Biochemist: The target is a DUF3224 domain-containing protein from Vagococcus: MGKSLFKVNDWQEEFTIEEKIAHARAVYDIEGELTGKINVDYTILYLNYNKENSHQSSSVFEGFMIFDGEMNGRKGRFILRDKGSFIDNQYEAKVEVITGTGTGDFIGISGKGTYEPAEEGMLLNLMIN

The starting binder is a nanobody, numbered sequentially rather than by an antibody scheme: QVQLQESGGGLVQPGGSLRLSCAASGRIRSINRMSWFRQAPGKEREFVATAGKSGSTLFYADSVQGRFTVSRDNAKNTVYLQMNSLKPEDTAVYYCAIEIVLSASYRRSYWGQGTQVTVSS

Computed backbone of the complex, before any changes:
């Protein structure tokens, strides 16, 4: 089981409902077992938004990560559903490959995984079926 | 590693002005908010001002509203605090802080070492 580290390359976030619901559009660079770029759209619900100290904010989110790159010599694209939360100082994130979205060497791909904070980004563990 | 360096502090008379700067360096990919806090001797650190990524996301503590102006230069990863009409009550160590986004629900803050501002006759 390989690991991948993804890092924010670009992050644009705007409230659609002030201090409650935001839309974010982001680009990640990813390296390791998966190598390439991820474009993602998120909807973020802030359960407790702290504008003075944002790391105390509680939230839940859902988004669609479009991976474009390679994995162990396989090249193409696929989409992951990305869901998670930060509640009571506890972080959780789960991803699942959306079946039918694979292109190129990823036609027929499925799988699921989780990711967690690391020093310079997020460490993804993805199990491909 | 992210490093923050404040500068511009000093001794000033009541009614005077100072401009603080804080430059962020190191492995920086995306800074969301850049903020100023201060801590007077024997008191808890308090919020002063914050600048979001866009120019429309500025917030100030009530005690400095109308006297202080926060701004930032995103090309230099630098935040500024223009402090006018200074009062003895503004005497404190001023700290800058930045917020870096790592994911939709995970952020990390980094803090500078501080710069002393003293407002005294």
């Amino acid at each position: 089981m390989g690991k991948s580290l993804f890092k924010v390359n670009d992050w644009q976030e705007e409230f659609t409902i002030e201090e409650k619901i935001a839309h974010a559009r982001a680009v990640y660079d990813i390296e390791g077992e998966l190598t390439g770029k991820i474009n993602v759209d998120y909807t973020i619900l802030y359960l407790n938004y702290n504008k003075e100290n944002s790391h105390q904010s509680s939230s839940v989110f859902e988004g669609f990560m479009i991976f474009d790159g390679e994995m162990n010599g396989r090249k193409g694209r696929f989409i992951l559903r990305d869901k998670g939360s930060f509640i009571d100082n506890q972080y959780e994130a789960k991803v699942e490959v959306i079946t039918g979205t694979g292109t190129g060497d990823f036609i027929g791909i499925s799988g699921k995984g989780t990711y967690e904070p690391a020093e310079e980004g997020m460490l993804l563990n993805l199990m491909i079926n | 590693q992210v490093q923050l360096q404040e500068s511009g502090g000093g001794l000033v008379q009541p009614g005077g002005s100072l401009r603080l700067s804080c430059a962020a360096s190191g492995r920086i990919r995306s800074i969301n908010r850049m903020s100023w806090f201060r801590q007077a001797p024997g008191k808890e650190r308090e919020f002063v001002a914050t600048a979001g990524k866009s120019g429309s996301t500025l917030f100030y503590a009530d005690s400095v509203q109308g006297r202080f102006t926060v701004s930032r230069d995103n090309a230099k990863n630098t935040v500024y605090l223009q402090m006018n009409s200074l009062k003895p009550e503004d005497t404190a160590v001023y700290y800058c802080a930045i917020e870096i986004v790592l994911s939709a629900s995970y952020r990390r803050s980094y803090w500078g070492q501080g710069t002393q501002v003293t407002v005294s006759s």

Where does it sit?

Structural biologist: Every structure and outcome here is a prediction, with nothing measured in an assay. The site is mostly strands. The binder's CDR3 lies against the target's hydrophobic Trp11, Tyr42, Ile44, Phe61, Phe86 and Tyr91, and reaches Ser54 and His55 in a helix. Around these, the target's acidic Glu13, Asp29 and Glu120 pair with binder arginines.

Biochemist: The first step is S105R. The binder's Ser105, in CDR3, hydrogen-bonds to the target's Ser59 and rests against Phe61, Phe86 and Tyr91. Is this an improvement?

Structural biologist: No, predicted binding is neither better nor worse, so the starting design stays. Arginine keeps the target's Phe86 and Tyr91 but loses Ser59 and Phe61. Its long stem probably lies along the rings without adding anything useful.

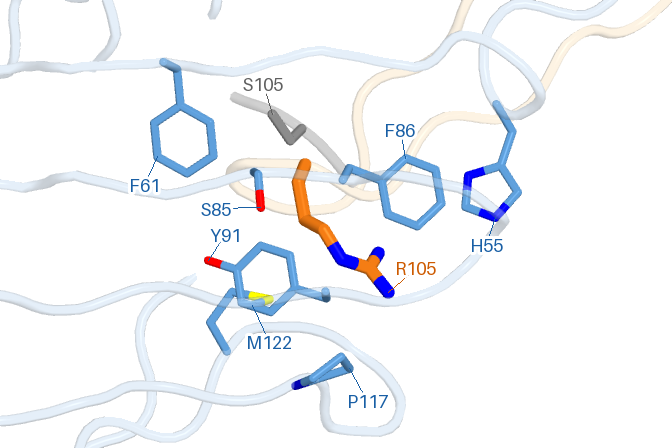
S105R near the target's Phe61, Phe86 and Tyr91, with the old side chain gray, the new one orange and target residues blue. Here and below, any dashes link polar atoms that lie close in one sampled model; the text counts only contacts that most of the models share.

Biochemist: Next is S30Y/E99Y/A104W. In CDR1, Ser30 touches the target's Val8. In CDR3, Glu99 hydrogen-bonds to the target's Ser54, and Ala104 nestles against Tyr42, Ile44 and Phe61. Is binding lower or higher?

Structural biologist: Far lower, by prediction, with no reliable placement of the binder. Tryptophan may overfill the space that held alanine, but any of these bulky rings could be responsible.

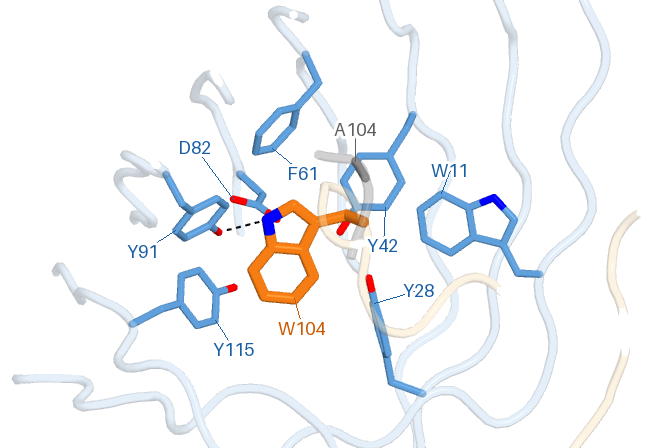
A104W among the target's Trp11, Tyr42, Phe61 and Tyr91.

Biochemist: Take R29Y/V101L. Arg29 in CDR1 contacts the target's Lys7 and Val8 and forms a salt bridge with Asp29, while Val101 in CDR3 leans on Trp11. Is it worth pursuing?

Structural biologist: Not for binding, which is predicted to be essentially unchanged. Tyrosine keeps only the target's Lys7, and leucine still meets Trp11. The salt bridge seems dispensable, unless the mutations offset each other.

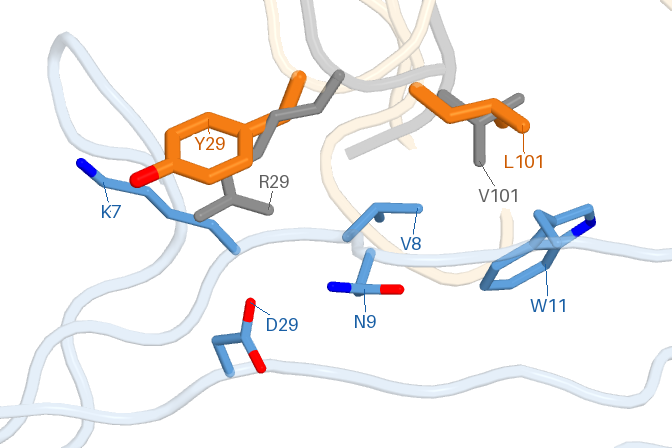
R29Y/V101L beside the target's Lys7, Val8, Trp11 and Asp29.

Biochemist: Arg27 in CDR1 lies against the target's Glu120 in a salt bridge, close to the like-charged Lys7. Would R27K make the binder worse or better?

Structural biologist: Neither, in the model, so we still have the starting design. Lysine keeps the salt bridge, suggesting that either positive side chain serves.

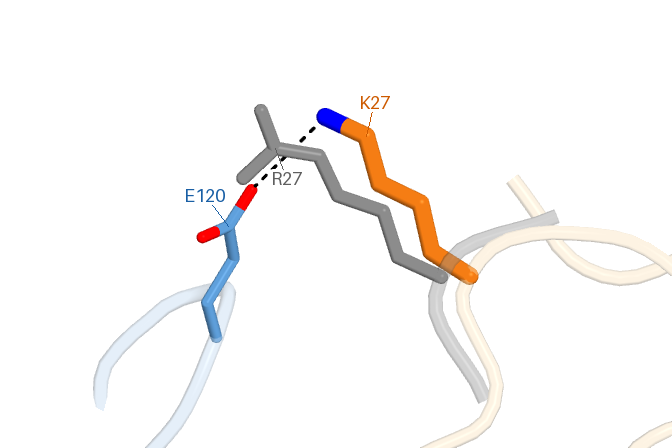
R27K next to the target's Glu120.

Biochemist: Tyr106 in CDR3 sits against the target's Phe86, Tyr91 and Pro117. What is the effect of Y106H?

Structural biologist: Positive, as predicted, making this the best design so far. Of those partners, histidine keeps only Pro117. Elsewhere, the binder's Asn32 gains the target's Trp11 and Glu13, and its Arg33 pairs with Glu13, though Ser105 loses its hydrogen bond. Perhaps the smaller ring lets CDR1 settle more favorably.

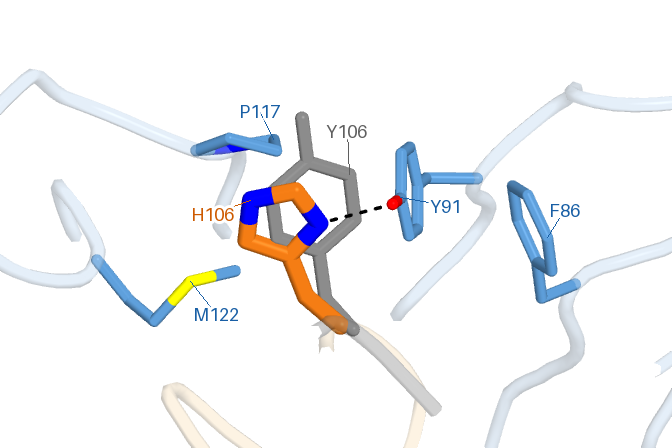
Y106H near the target's Phe86, Tyr91, Pro117 and Met122.

Biochemist: With His106 in place, does V101F/S105K improve things? Val101 touches the target's Trp11, and Ser105 its Phe61.

Structural biologist: No, it is a large predicted regression, and the binder's position becomes uncertain. Phenylalanine may crowd the target's Trp11, or lysine may bury a charge. Arginine was tolerated at 105 earlier, so charge alone is a doubtful explanation.

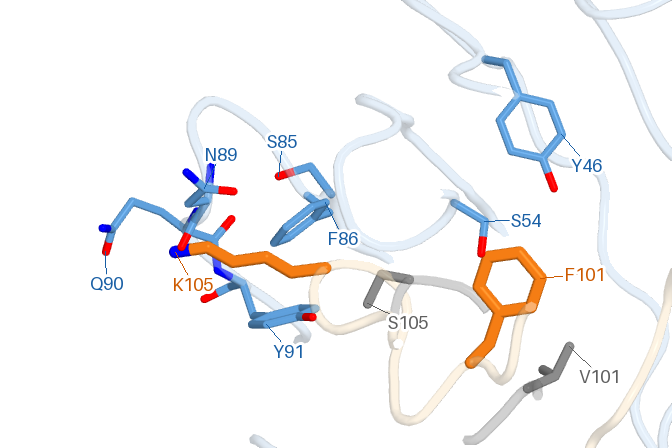
V101F/S105K laid onto the earlier design's pose, with the target's Tyr46, Ser54, Phe86 and Tyr91.

Biochemist: What about R27K/V101G? Arg27 still pairs with the target's Glu120, and Val101 covers Trp11. Lower or higher?

Structural biologist: Predicted binding is much lower, and no trustworthy complex emerges. R27K was harmless in the starting design, so suspicion falls on glycine, which removes a hydrophobic side chain and probably loosens CDR3.

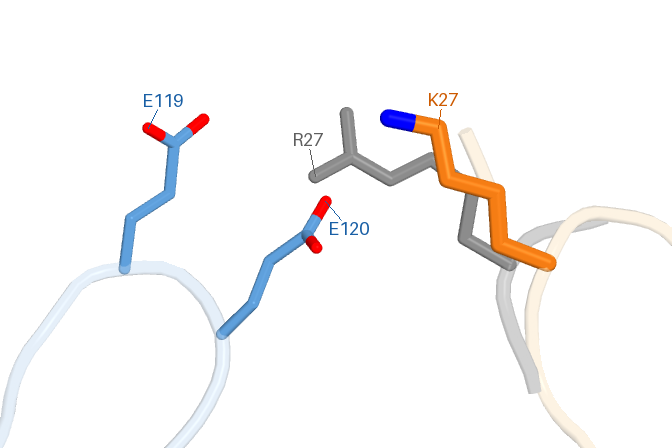
R27K laid onto the earlier design's pose, near the target's Glu119 and Glu120.

Biochemist: Then comes R29K/E99M/R107Y. Arg29 engages the target's Lys7, Val8 backbone and Asp29. Glu99 hydrogen-bonds to the target's Ser54, near the like-charged Glu13. Arg107 in CDR3 pairs with that Glu13 and hydrogen-bonds to Tyr46. Worth pursuing?

Structural biologist: No, it is expected to bind worse. Lysine retains only the salt bridge, methionine touches the target's Ser54 without a hydrogen bond, and tyrosine meets His55 instead of Glu13 and Tyr46. The binder's Asn32 also loses its partners. Dismantling this polar network plausibly costs more than the new packing returns.

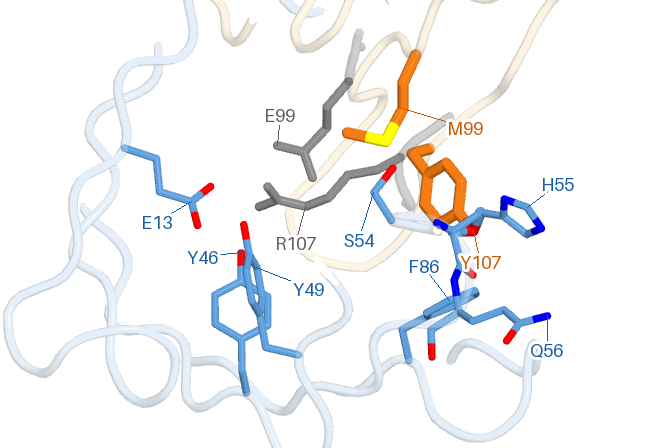
E99M/R107Y with the target's Glu13, Tyr46, Ser54 and His55.

Biochemist: Ser56 in CDR2 hydrogen-bonds to the target's Glu14. Would S56D be worse or better?

Structural biologist: Worse, the model says. Aspartate finds no stable partner, and the binder's Asn32 and Arg33 let go of the target's Glu13. Repulsion between the new carboxylate and the target's Glu14 is the likely cause.

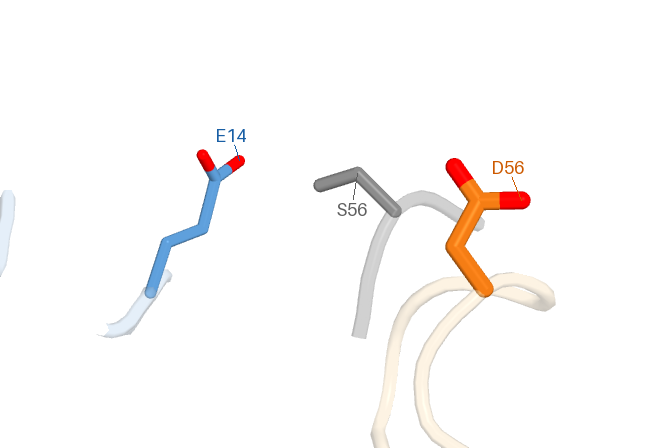
S56D beside the target's Glu14.

Biochemist: Consider R29S/N32R/S105D. Arg29 holds the target's Lys7, Val8 and Asp29, Asn32 in CDR1 touches Trp11 and hydrogen-bonds to Glu13, and Ser105 meets Phe61. The effect?

Structural biologist: Negative, and strongly so in the prediction, which yields no dependable arrangement. Aspartate among aromatic rings could be costly to strip of water, but its effect can't be separated from the CDR1 mutations.

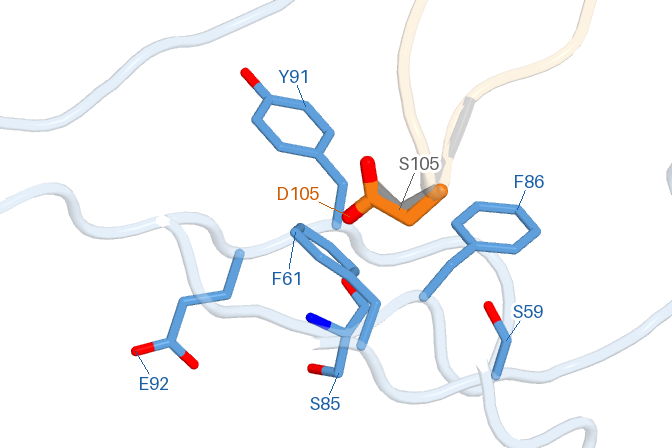
S105D near the target's Ser59, Phe61, Phe86 and Tyr91.

Biochemist: Is S30H/N32R/K53R an improvement? Ser30 contacts the target's Val8, Asn32 its Trp11 and Glu13, and Lys53 in CDR2 pairs with its Asp10.

Structural biologist: No, a predicted regression, and the binder shifts. Histidine reaches the target's Val8, Asp10 and Trp11, while Arg53 has no lasting contact. The new Arg32 pairs with the target's Glu13 as Arg33 loses Glu13, Phe15 and Tyr49. The neighboring arginines may compete for that carboxylate.

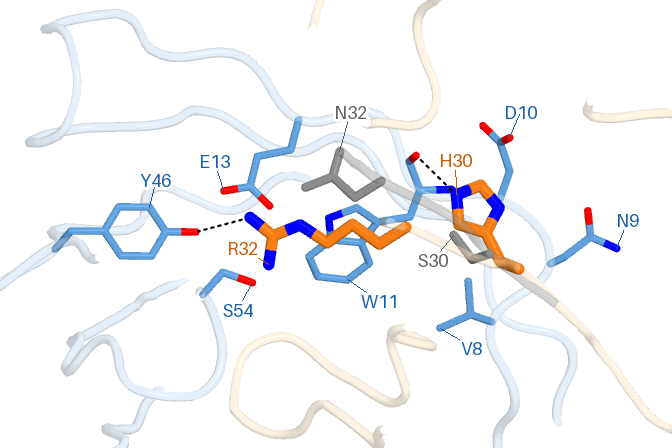
S30H/N32R with the target's Val8, Asp10, Trp11 and Glu13.

Biochemist: In CDR3, Leu102 only grazes the target's Val8, Tyr28 and Met122, and Ala104 touches Tyr42 and Phe61. Is binding lower or higher after L102I/A104P?

Structural biologist: Higher, by prediction, and both mutations join Y106H in the best design so far. Isoleucine settles against the target's Gly121 and Met122, while proline contacts Trp11, Tyr42, Ile44 and Phe61. Its compact ring may fill the hollow and stiffen the loop, though the credit can't be divided.

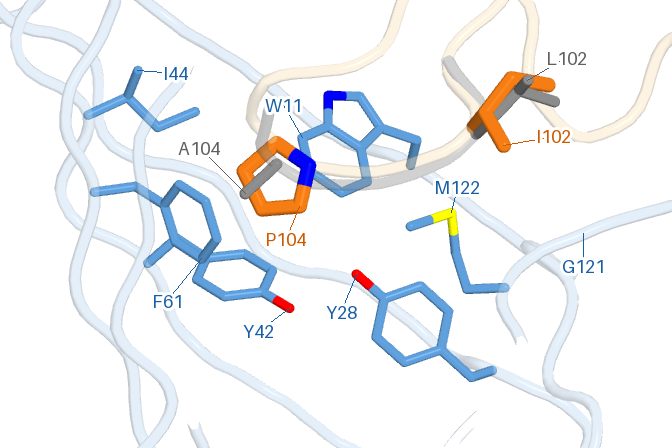
L102I/A104P among the target's Trp11, Tyr42, Ile44, Phe61 and Met122.

Biochemist: Arg33 in CDR1 now pairs with the target's Glu13, lies against Phe15 and Tyr49, and hydrogen-bonds to Tyr46 and Tyr49. Is R33L worth pursuing?

Structural biologist: Yes, it is predicted to bind better, and it carries forward. Leucine merely brushes the target's Tyr49 and Ser54, so its own contacts don't explain this. The binder's Phe47, Phe59 and Ser109 gain packing against the target's Glu52, Tyr49 and His55, respectively. A smaller, uncharged residue may let those surfaces close together.

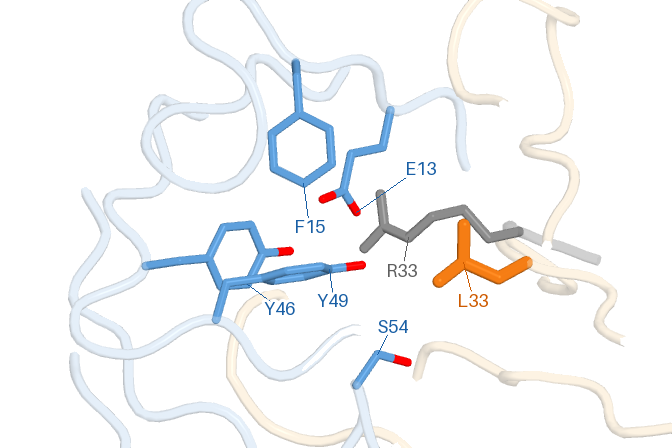
R33L near the target's Glu13, Phe15, Tyr46, Tyr49 and Ser54.

Biochemist: Next is S54N/I102L/S109R. The binder's Ser54, in CDR2, hardly reaches the target's Glu14. In CDR3, Ile102 touches the target's Gly121 and Met122, and Ser109 lies against His55 and hydrogen-bonds to it. Worse or better?

Structural biologist: Better in the model, giving a new best design so far. Asparagine takes over the hydrogen bond to the target's Glu14 from the binder's Ser56. Arginine stays against the target's His55 and hydrogen-bonds to the Glu52 backbone. The restored leucine keeps isoleucine's partners, so the longer reach of the polar residues may be what helps, though neither is isolated.

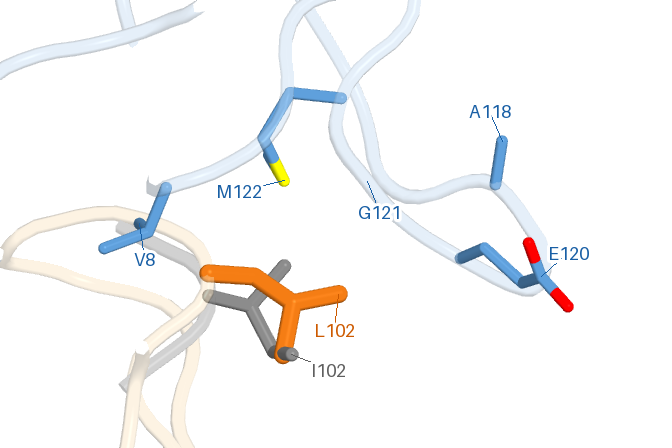
I102L with the target's Val8, Gly121 and Met122.

Biochemist: Take L33E/N54K/F59R. Leu33 skims the target's Tyr49 and Ser54, Asn54 hydrogen-bonds to Glu14, and Phe59 in CDR2 rests among Phe15, Glu18, Glu19, Tyr49 and Lys51. In a word?

Structural biologist: Negative, by a large predicted margin. Glutamate hydrogen-bonds to the target's Tyr49 and Ser54, and lysine pairs with Glu14, but arginine makes only glancing contact with phenylalanine's partners. Lost aromatic packing, or another acid near the target's Glu13, could outweigh the new polar bonds.

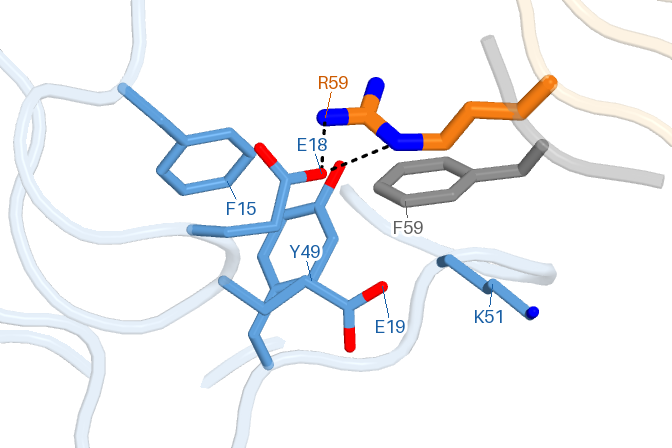
F59R near the target's Phe15, Glu18, Glu19, Tyr49 and Lys51.

Biochemist: Given Leu33's light contact with the target's Tyr49 and Ser54, is L33F an improvement?

Structural biologist: No, predicted binding falls sharply. Phenylalanine presses on the target's Ser54, but the binder's Ser30 loses Val8 and its Asn32 loses Trp11. The rigid ring probably displaces CDR1 where leucine fits.

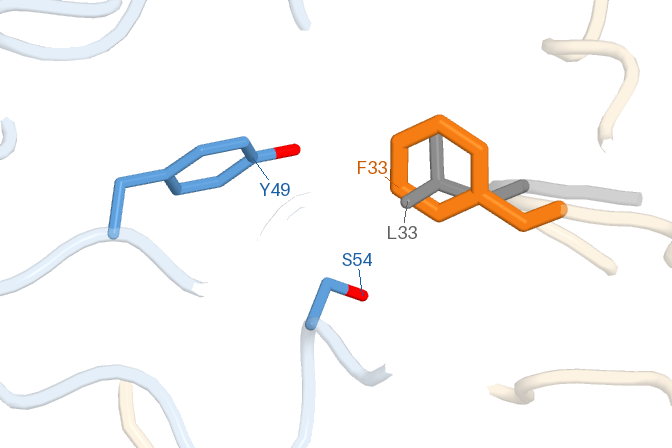
L33F beside the target's Tyr49 and Ser54.

Biochemist: Ser56 now only just reaches the target's Glu14, and Pro104 sits among Trp11, Tyr42, Ile44 and Phe61. Lower or higher with S56G/P104F?

Structural biologist: Far lower, as computed. Glycine makes no consistent contact, and phenylalanine loses the target's Tyr42. The binder's Leu102 also leaves Met122, and its Asn32 loses the bond to Glu13. As with tryptophan earlier, a big ring at 104 may lift the loop, although neither comes as a single mutation.

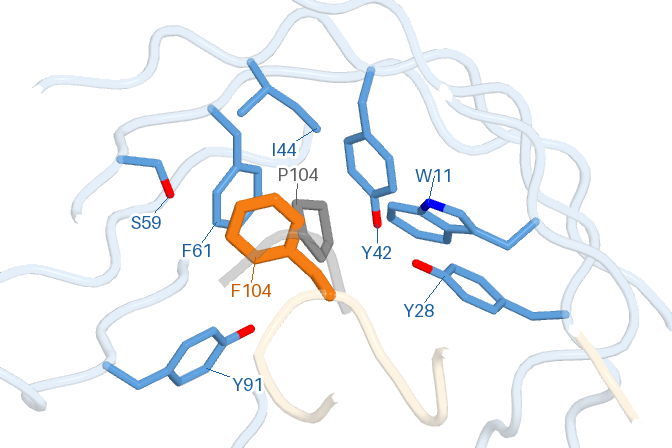
P104F among the target's Trp11, Tyr42, Ile44 and Phe61.

Biochemist: Is K53T/S105Y/H106K worth pursuing? Lys53 hydrogen-bonds to the target's Trp11 backbone, and Ser105 touches Phe61, Ser85 and Phe86. His106 now hydrogen-bonds to the target's Tyr91 and lies against it, Pro117 and Met122.

Structural biologist: No, it is predicted to bind much worse. Threonine touches the target's Gln12, and tyrosine spreads over Phe61, Phe86, Tyr91, Ala93, Tyr115 and Met122. Lysine gives up histidine's contacts for a faint one with Glu119, while the binder's Leu102 and Pro104 each lose packing. Tyrosine may gain its contacts at its neighbors' expense.

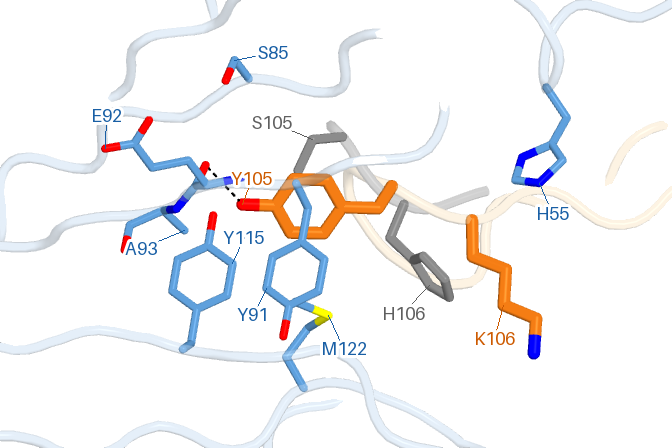
S105Y/H106K with the target's Tyr91, Ala93, Tyr115 and Met122.

Biochemist: Which design is best overall?

Structural biologist: The one carrying R33L/S54N/A104P/Y106H/S109R, with a confidently modelled interface and far better predicted binding than the start: QVQLQESGGGLVQPGGSLRLSCAASGRIRSINLMSWFRQAPGKEREFVATAGKNGSTLFYADSVQGRFTVSRDNAKNTVYLQMNSLKPEDTAVYYCAIEIVLSPSHRRRYWGQGTQVTVSS

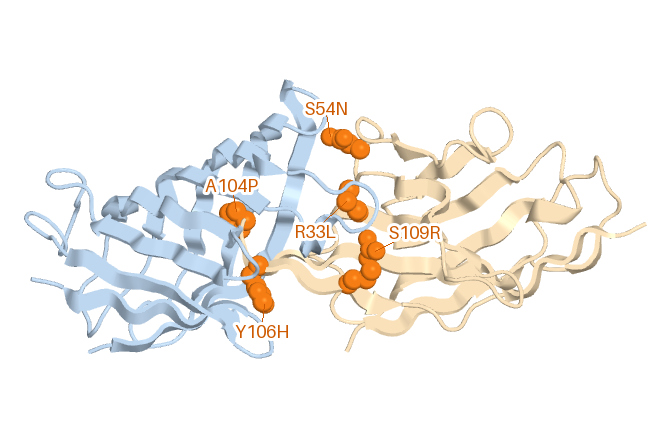
The whole final complex, with the target pale blue, the binder pale orange and side chains that differ from the start as orange spheres.

Biochemist: So what does this target want from a binder?

Structural biologist: The predictions favor a CDR3 that fits the hydrophobic patch with modest side chains. That means valine or leucine at 101 against the target's Trp11, leucine or isoleucine at 102 by Met122, proline at 104 in the hollow by Tyr42, Ile44 and Phe61, serine at 105, and histidine at 106 by Tyr91 and Pro117. Outside CDR3, they favor leucine at 33 over arginine or phenylalanine, and keeping Phe59 against the target's Phe15 and Tyr49.

Around that core, they favor positive charges and hydrogen-bond donors facing the target's glutamates: arginine or lysine at 27 for Glu120, Asn32 and Arg107 for Glu13, Asn54 for Glu14, and Arg109 for the Glu52 backbone. They argue against an acid at 56 and, less certainly because the mutations come in combination, against glycine at 101, arginine at 32 and large rings at 101, 104 or 105. An added contact seems to help only if the neighboring residues stay seated.